# Recognizing a strand edge on a LytTR family regulator

The exposed edge of a β-strand poses a mixed chemical problem. Its backbone needs hydrogen-bond partners to replace the water it loses on binding, while the nonpolar side chains nearby need a surface of matching shape. The target here, a LytTR family transcriptional regulator from Spirosoma, presents such an edge to a minibinder of 88 residues.

Target sequence: MKRLEAAQLQHKFEPEKVLYLVGDVNYCTVYLLTGKSILTSRTLKWYSERWPQFIRVHKGSLVNPQHIHSCVVASSIEAHLIMRNGARHSIGRRRISAVVRRLGIS

Starting binder sequence: KWLIIWMRNDEQRAEFIIYLRPDSDDDGKRYRLRFSARGSGLRESAPVKSKSQALEEFSKMASSFSEDLREDLKELLEEAIDVFGFEQ

Structure prediction before any mutation:
């Protein structure tokens, strides 16, 4: 049985082609505009340091703001955003104010 | 209590914002939709106190938009109003 083992490979991604990343403790998955996803051995923290333009909206989500379709803020503790491919990401309660400010929504 | 919806439309290179905000502090029971596109004038609805009234006012304010854009914004507004929860 063969499986693409991205944990041992560091792929060079053009950040403008990345929609978002979803993370676990030691790994994350990179979702591309093409619809492909790639498992990597790097953390969300590692990527957020290399792509400071990306926004950490949740402990498990790092998003490319160029590819955000919409953002809904329903209260001071409830918000989400939708990526251009339809993917929905909750915004962590403690992060809502900063994310709204960073997106320029006021 | 308030609601903000922001949407980007790539085809028109435009951003749309819908606010649902209190009509006034002393009214508390009614809200107004404010609707704008980047670089255009602000539209404000008549007072509303229910989901159906809010959607009706949105339809009036968005009547000049393409059907696809109107449906996208309406879908976001409907979902957000359900979470917002009008008092009846």
């Amino acid at each position: 049985m063969k499986r693409l083992e991205a944990a041992q490979l560091q792929h060079k991604f053009e950040p403008e082609k990345v929609l978002y990343l979803v993370g676990d403790v030691n790994y994350c998955t990179v979702y591309l505009l093409t619809g492909k996803s790639i498992l990597t051995s790097r953390t969300l923290k590692w990527y957020s340091e290399r792509w400071p333009q990306f926004i950490r909206v949740h402990k498990g989500s790092l998003v490319n703001p160029q590819h955000i379709h919409s953002c809904v803020v329903a209260s001071s503790i409830e918000a989400h955003l939708i990526m251009r491919n339809g993917a929905r990401h909750s915004i962590g309660r403690r992060r809502i104010s900063a994310v709204v400010r960073r997106l320029g929504i006021s | 209590k308030w609601l903000i919806i922001w949407m980007r439309n790539d085809e028109q290179r435009a951003e749309f914002i819908i606010y649902l905000r209190p009509d006034s502090d002393d009214d508390g029971k009614r809200y107004r939709l404010r609707f704008s596109a980047r670089g255009s004038g602000l539209r404000e609805s008549a007072p509303v106190k229910s989901k159906s009234q809010a959607l009706e006012e949105f339809s009036k304010m968005a009547s000049s938009f393409s059907e696809d854009l109107r449906e996208d914004l309406k879908e976001l507004l409907e979902e957000a109003i359900d979470v917002f929860g009008f008092e009846q």

All structures and outcomes here are computed rather than measured, with binding predicted from a model's assessment of the interface.

In the starting model, the binder's first strand pairs with the target through backbone hydrogen bonds, from I4, W6 and R8 to target V73, C71 and H69, respectively. The binder's second helix lies alongside, offering L76, E79 and V83. In each round, a script makes replacements in the working design, the highest-ranked sequence so far. Residues belong to the binder unless identified as the target's.

## The end of the pairing strand and the surrounding scaffold

Round 1 makes the replacements R8->E/V83->G. R8, in the first strand, hydrogen-bonds to the backbone of target P65, Q66 and I68 besides pairing with target H69. V83, in the second helix, rests against target A74 and E78.

Predicted binding is far weaker, and the starting sequence stays. The model cannot place this variant reliably, so there are no new contacts to read. Glutamate cannot donate hydrogen bonds to carbonyls as arginine does, and glycine both removes a packing side chain and tends to destabilize helices. Either could be responsible.

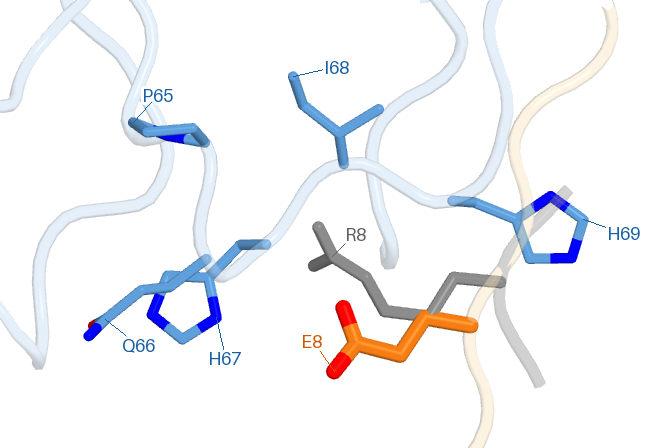
R8->E beside target P65 to H69, with the old side chain in gray, the new one in orange and target residues in blue. Throughout, dashed lines are the polar contacts of just the one model drawn; the discussion ignores those that don't recur across predictions.

Round 2 tries M7->I/R38->K. M7, in the first strand, lies against target H69 and S70, while the loop residue R38 has no persistent partner on the target.

The variant ranks much lower and is dropped. I7 reaches target S70 but not H69, K38 remains unengaged, and L76 loses its contact with target S70. Isoleucine branches close to the backbone and may lack the reach of the flexible methionine, although its effect is not separated from that of K38.

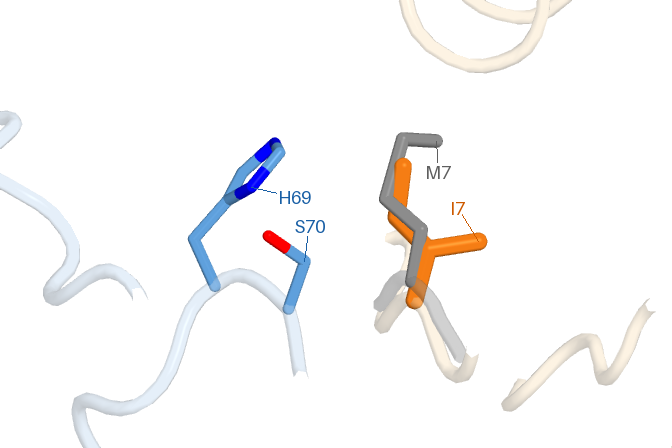
M7->I next to target H69 and S70.

Round 3 introduces P47->S/E75->K, in the fourth strand and second helix. Neither original residue makes a lasting contact with the target.

The modelled interface improves, and both replacements enter the working design. The new residues do not engage the target either, and L76 again comes away from target S70, so the contacts leave the gain unexplained. One possibility is that serine suits the strand better than proline, which lacks a backbone NH.

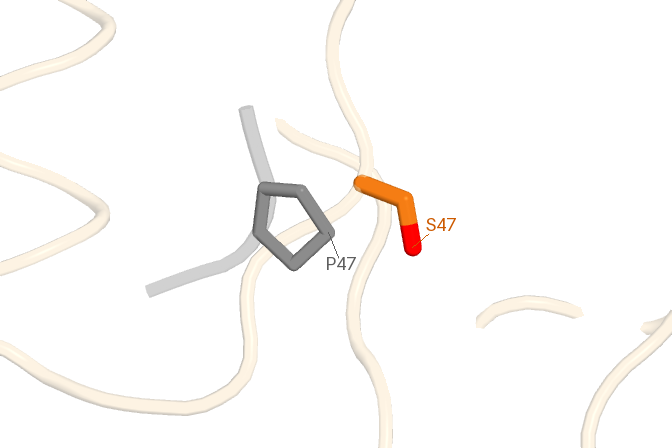
P47->S, with no target residue close enough to be drawn.

Round 4 applies M7->I/R38->K to this updated sequence. M7 still lies against target H69 and S70, but R38 now hydrogen-bonds to the backbone of target G104.

The pair is predicted to be strongly deleterious and is not kept. K38 preserves the bond to target G104, whereas I7 again loses target H69. Elsewhere, F84 takes over from V83 against target A74 and E78, and Y19 loses a contact with target S106. The recurring loss at position 7 makes isoleucine the likelier cause.

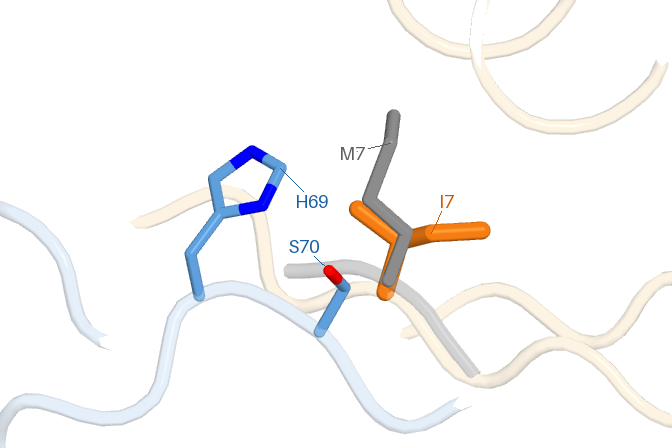
M7->I in the updated binder, shown with target H69 and S70.

## The scaffold behind the contact surface

Round 5 combines A14->N/M61->L, in the second strand and first helix. Neither position is in steady contact with the target.

The result ranks higher and becomes the working design. N14 and L61 find no target partners, while packing is lost between L3 and target A74 and between Y19 and target S106. These changes do not account for the benefit, which may arise within the binder's own fold.

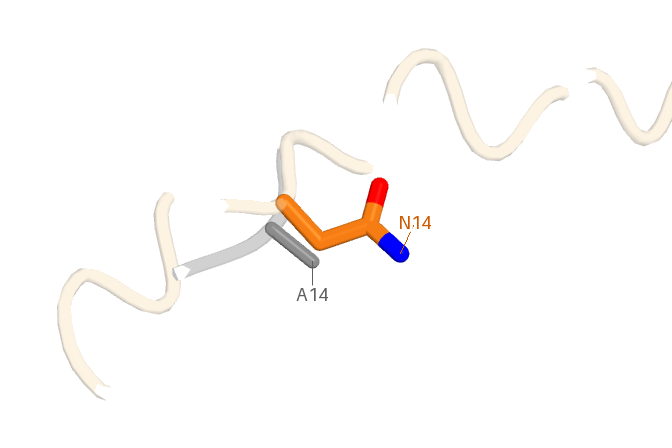
A14->N, with no target residue within drawing distance.

Round 6 brings R21->E/R34->E/F86->I, in the second strand, the third strand and a loop near the C-terminus. None of the old residues consistently touches the target.

Together they are predicted to boost binding, and all are carried forward. The new side chains also lack stable target contacts, and W2 no longer packs against target V73. Exchanging arginines for glutamates makes the binder more negative, which might suit a target rich in basic residues, but no direct contact supports this explanation.

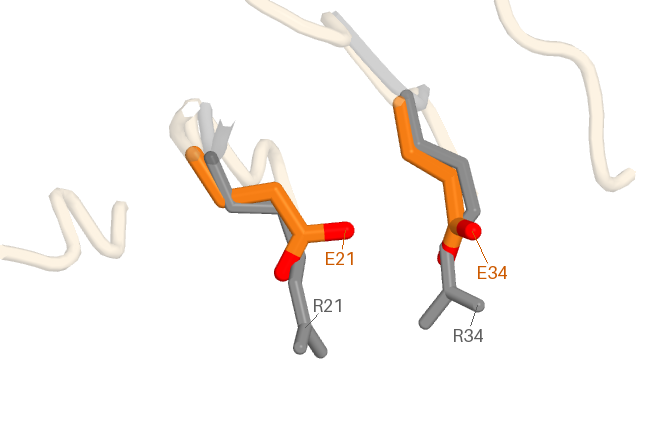
R21->E/R34->E, with no target residue near enough to appear.

## The pairing strand and its neighbouring helix

Round 7 tests I4->D/E79->K/F84->Y. I4 meets target V73 through both backbone pairing and side-chain packing. In the second helix, E79 forms a salt bridge with target R88, and F84 grazes target A74.

Predicted binding becomes much weaker, with no dependable arrangement of the complex, and the working design stands. Aspartate would put a charge against a nonpolar patch, and lysine would face a like charge on target R88. Both are plausible penalties, though the tyrosine may also contribute.

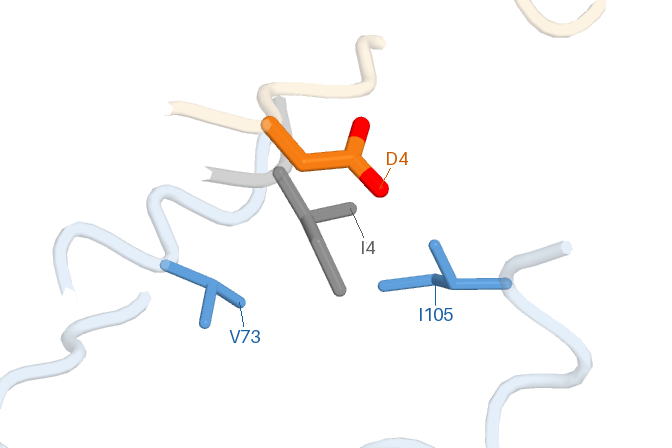
I4->D near target V73 and I105.

Round 8 makes I4->V/E79->F, again changing the strand residue that covers target V73 and the helix residue that pairs with target R88.

The modelled interface deteriorates sharply, and neither replacement is retained. V4 keeps the backbone bond to target V73 but loses the packing. F79 lies against target R88 with no salt bridge, and L3 regains target A74. Valine, one carbon smaller than isoleucine, may be too short here, and an aromatic contact may be a poor substitute for the charge pair.

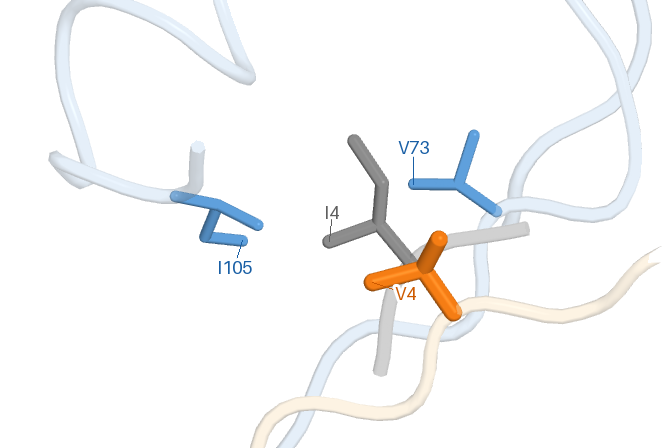
I4->V with target V73 and I105.

Round 9 changes adjacent strand residues, M7->F/R8->M. M7 contacts target H69 and S70, and the R8 side chain bonds to the backbone of target P65, Q66 and I68.

This variant ranks far lower and is set aside. F7 touches only target S70, M8 retains only the main-chain pairing with target H69, and I4 loses its packing against target V73. Methionine has much of arginine's length but lacks the guanidinium group that probably secures the target loop. Phenylalanine, despite its bulk, does not reproduce the contacts of M7.

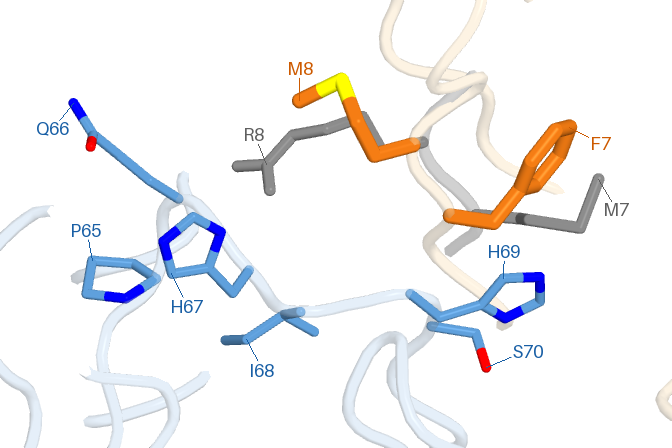
M7->F/R8->M alongside target P65 to S70.

Round 10 pairs L3->M/R8->E, at opposite ends of the first strand. L3 only brushes target V73, while R8 holds the backbone of the target loop leading to H69.

The combination is predicted to diminish binding greatly and is discarded. M3 makes glancing contact with target V73 and A74. E8 stays paired with target H69 but loses the loop hydrogen bonds, and the I4 side chain again leaves target V73. A carboxylate is probably ill suited to a site lined with carbonyl oxygens.

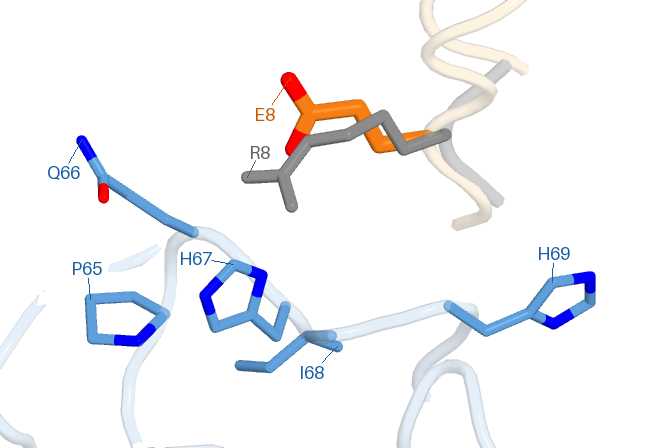
R8->E beside target P65, Q66, H67, I68 and H69.

Round 11 examines R8->I/L76->I. R8 has the same loop partners, and L76, in the second helix, by now rests on target V72.

Here predicted binding is far weaker, leaving the working design unchanged. I8 keeps just the backbone pairing, and I76 merely skims target H69, S70 and V72. W6 trades target S70 for target L103, L3 gains target A74, and I4 loses its packing against target V73. Every replacement of R8 so far removes its side-chain hydrogen-bond donors, suggesting a shared cause, although none is made alone.

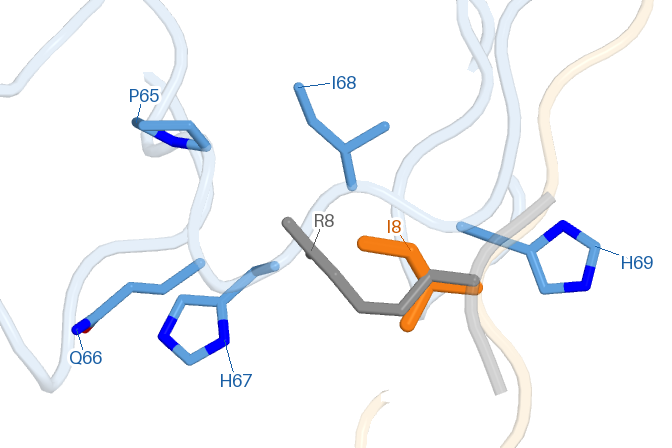
R8->I facing target P65 to H69.

## The second helix and nearby strand and loop contacts

Round 12 introduces L3->F/L76->I/E79->P. L3 lightly touches target V73, L76 sits against target V72, and E79 pairs with the charge of target R88.

The set is predicted to be highly deleterious and is not adopted. F3 packs against target A74 and W2 returns to target V73, but I76 makes only marginal contacts, P79 has no steady partner, and V83 leaves target A74. Proline removes the salt bridge and may distort the helix, while the branching of isoleucine may fit less well than that of leucine.

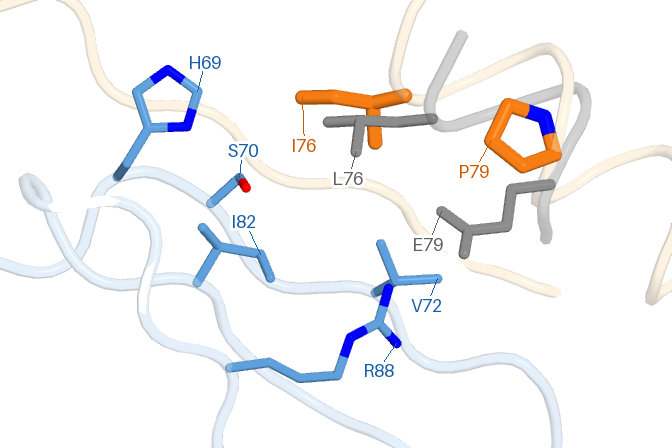
L76->I/E79->P with target H69, S70, V72, I82 and R88.

Round 13 tries R38->M/L76->F. From its loop, R38 hydrogen-bonds to the backbone of target G104, while L76 contacts target V72.

The modelled interface deteriorates markedly, so both original residues stay. M38 loses hold of the target, and F76 settles against target H69 and I82 instead of V72. W2 gains target V73, but E79 loses its salt bridge and V83 its contact with target A74. The larger ring may shift the helix, compounding the loss of the loop's hydrogen bond.

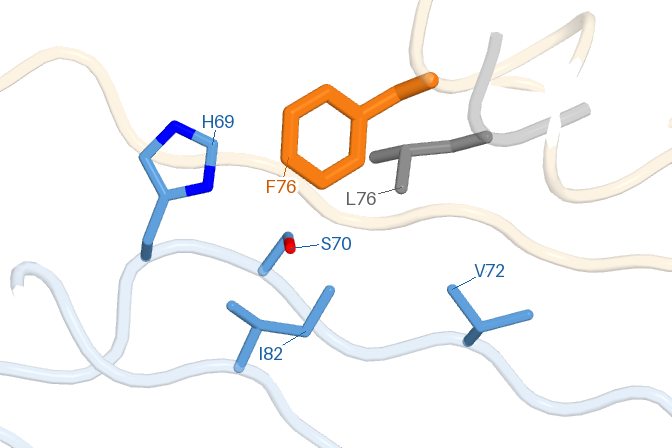
L76->F among target H69, S70, V72 and I82.

Round 14 makes M7->V/R38->K. M7 spans target H69 and S70, and R38 bonds to target G104.

The variant ranks lower and is not carried forward. K38 maintains the hydrogen bond, but V7 contacts only target S70. New packing of L3 against target A74 and I17 against target I105 may soften the loss. Like isoleucine and phenylalanine, valine misses target H69, which suggests that this position suits a long, flexible, unbranched chain.

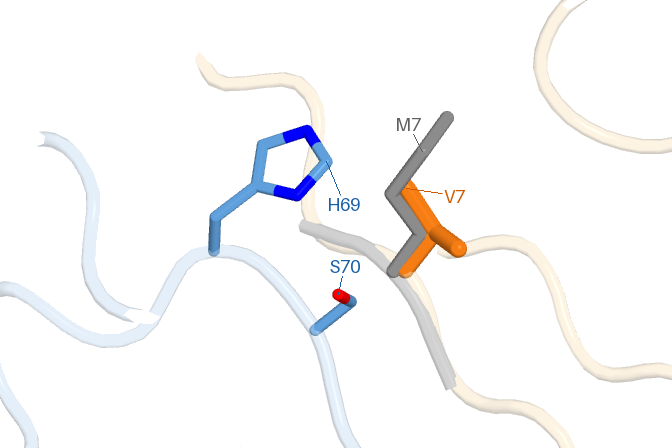
M7->V next to target H69 and S70.

## The target's C-terminus and the far end of the strand edge

Round 15 tests W2->K/Q-for-E at position 57, that is, W2->K/E57->Q. W2, in the N-terminal loop, grazes target V73, A74 and S75. E57, in the first helix, has no regular target contact.

Predicted binding is stronger, and both replacements join the working design. K2 only brushes target V73 and S106, and Q57 stays unengaged. Elsewhere, I4 and Y19 gain packing against target I105 and W6 against target L103, while I5 loses target V72. Removing the bulky tryptophan may let the binder settle onto this nonpolar patch, though a contribution from Q57 cannot be excluded.

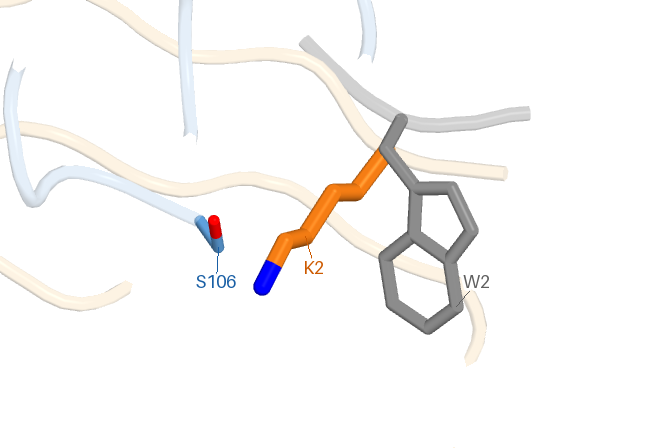
W2->K near target S106.

Round 16 combines Y19->T/A80->N. Y19, in the second strand, lies against target I105 and hydrogen-bonds to the backbone of target I105 and S106. A80, in the second helix, contacts target A74.

The pair is predicted to diminish binding and is dropped. T19 has no lasting target contact, and N80 meets target V72 instead of A74. I5 regains target V72, but L76 loses it, I4 loses target I105, and W6 loses target L103. Threonine is probably too short to stand in for tyrosine, and asparagine may crowd a space that suits alanine.

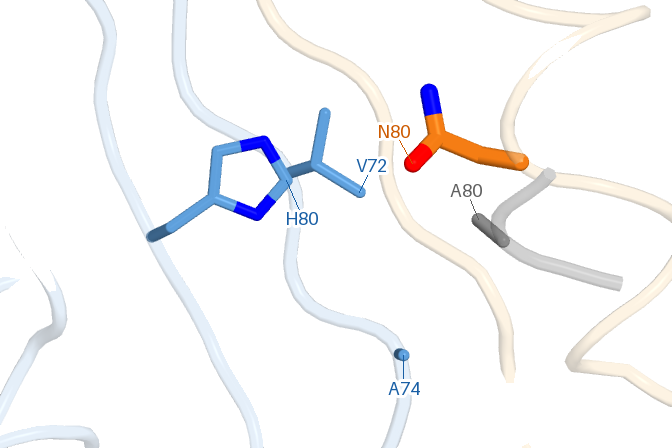
A80->N with target V72, A74 and H80.

## The interface as a whole

The best design overall comes from round 15 and ranks far higher than the start. It carries P47->S/E75->K, A14->N/M61->L, R21->E/R34->E/F86->I and W2->K/E57->Q.

Final binder sequence: KKLIIWMRNDEQRNEFIIYLEPDSDDDGKRYRLEFSARGSGLRESASVKSKSQALEQFSKLASSFSEDLREDLKKLLEEAIDVFGIEQ

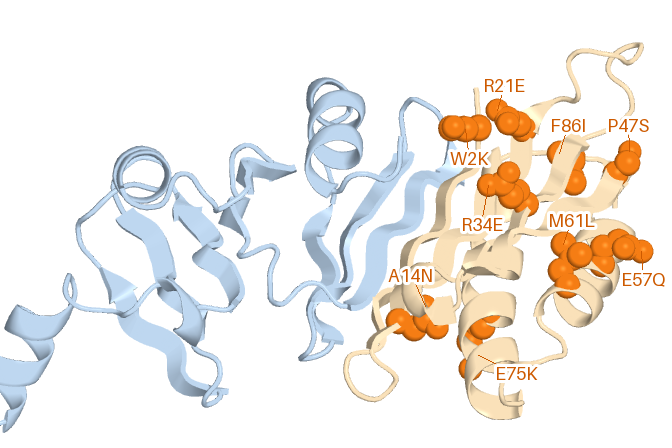
The whole final complex, with the target in pale blue, the binder in pale orange and side chains that differ from the start as orange spheres.

In this confidently modelled complex, the predictions favor a binder strand paired with target H69, C71 and V73. Along it they favor isoleucine at position 4 against target V73 and I105, flexible methionine at 7 against target H69, and arginine at 8 to donate hydrogen bonds to the target loop. W6, never varied, lays a broad aromatic surface against target I68, S70, C71, L103 and I105.

Toward the target's C-terminus, the favored residues are Y19, which offers both a ring and a hydroxyl, and a long hydrogen-bond donor such as R38. On the second helix, nonpolar L76, A80, V83 and F84 cover target V72, A74 and E78. Every variant that replaces E79 ranks far lower, although its salt bridge is not among the final model's steady contacts.

Because replacements come in groups, these individual preferences remain inferences. The predictions disfavor shortening or charging position 4, branched or aromatic residues at 7, removing the donors at 8, shortening 19, reshaping L76, and placing proline or glycine in the contacting helix. They favor preserving this core and varying the positions that touch the target faintly or not at all, where every retained replacement lies.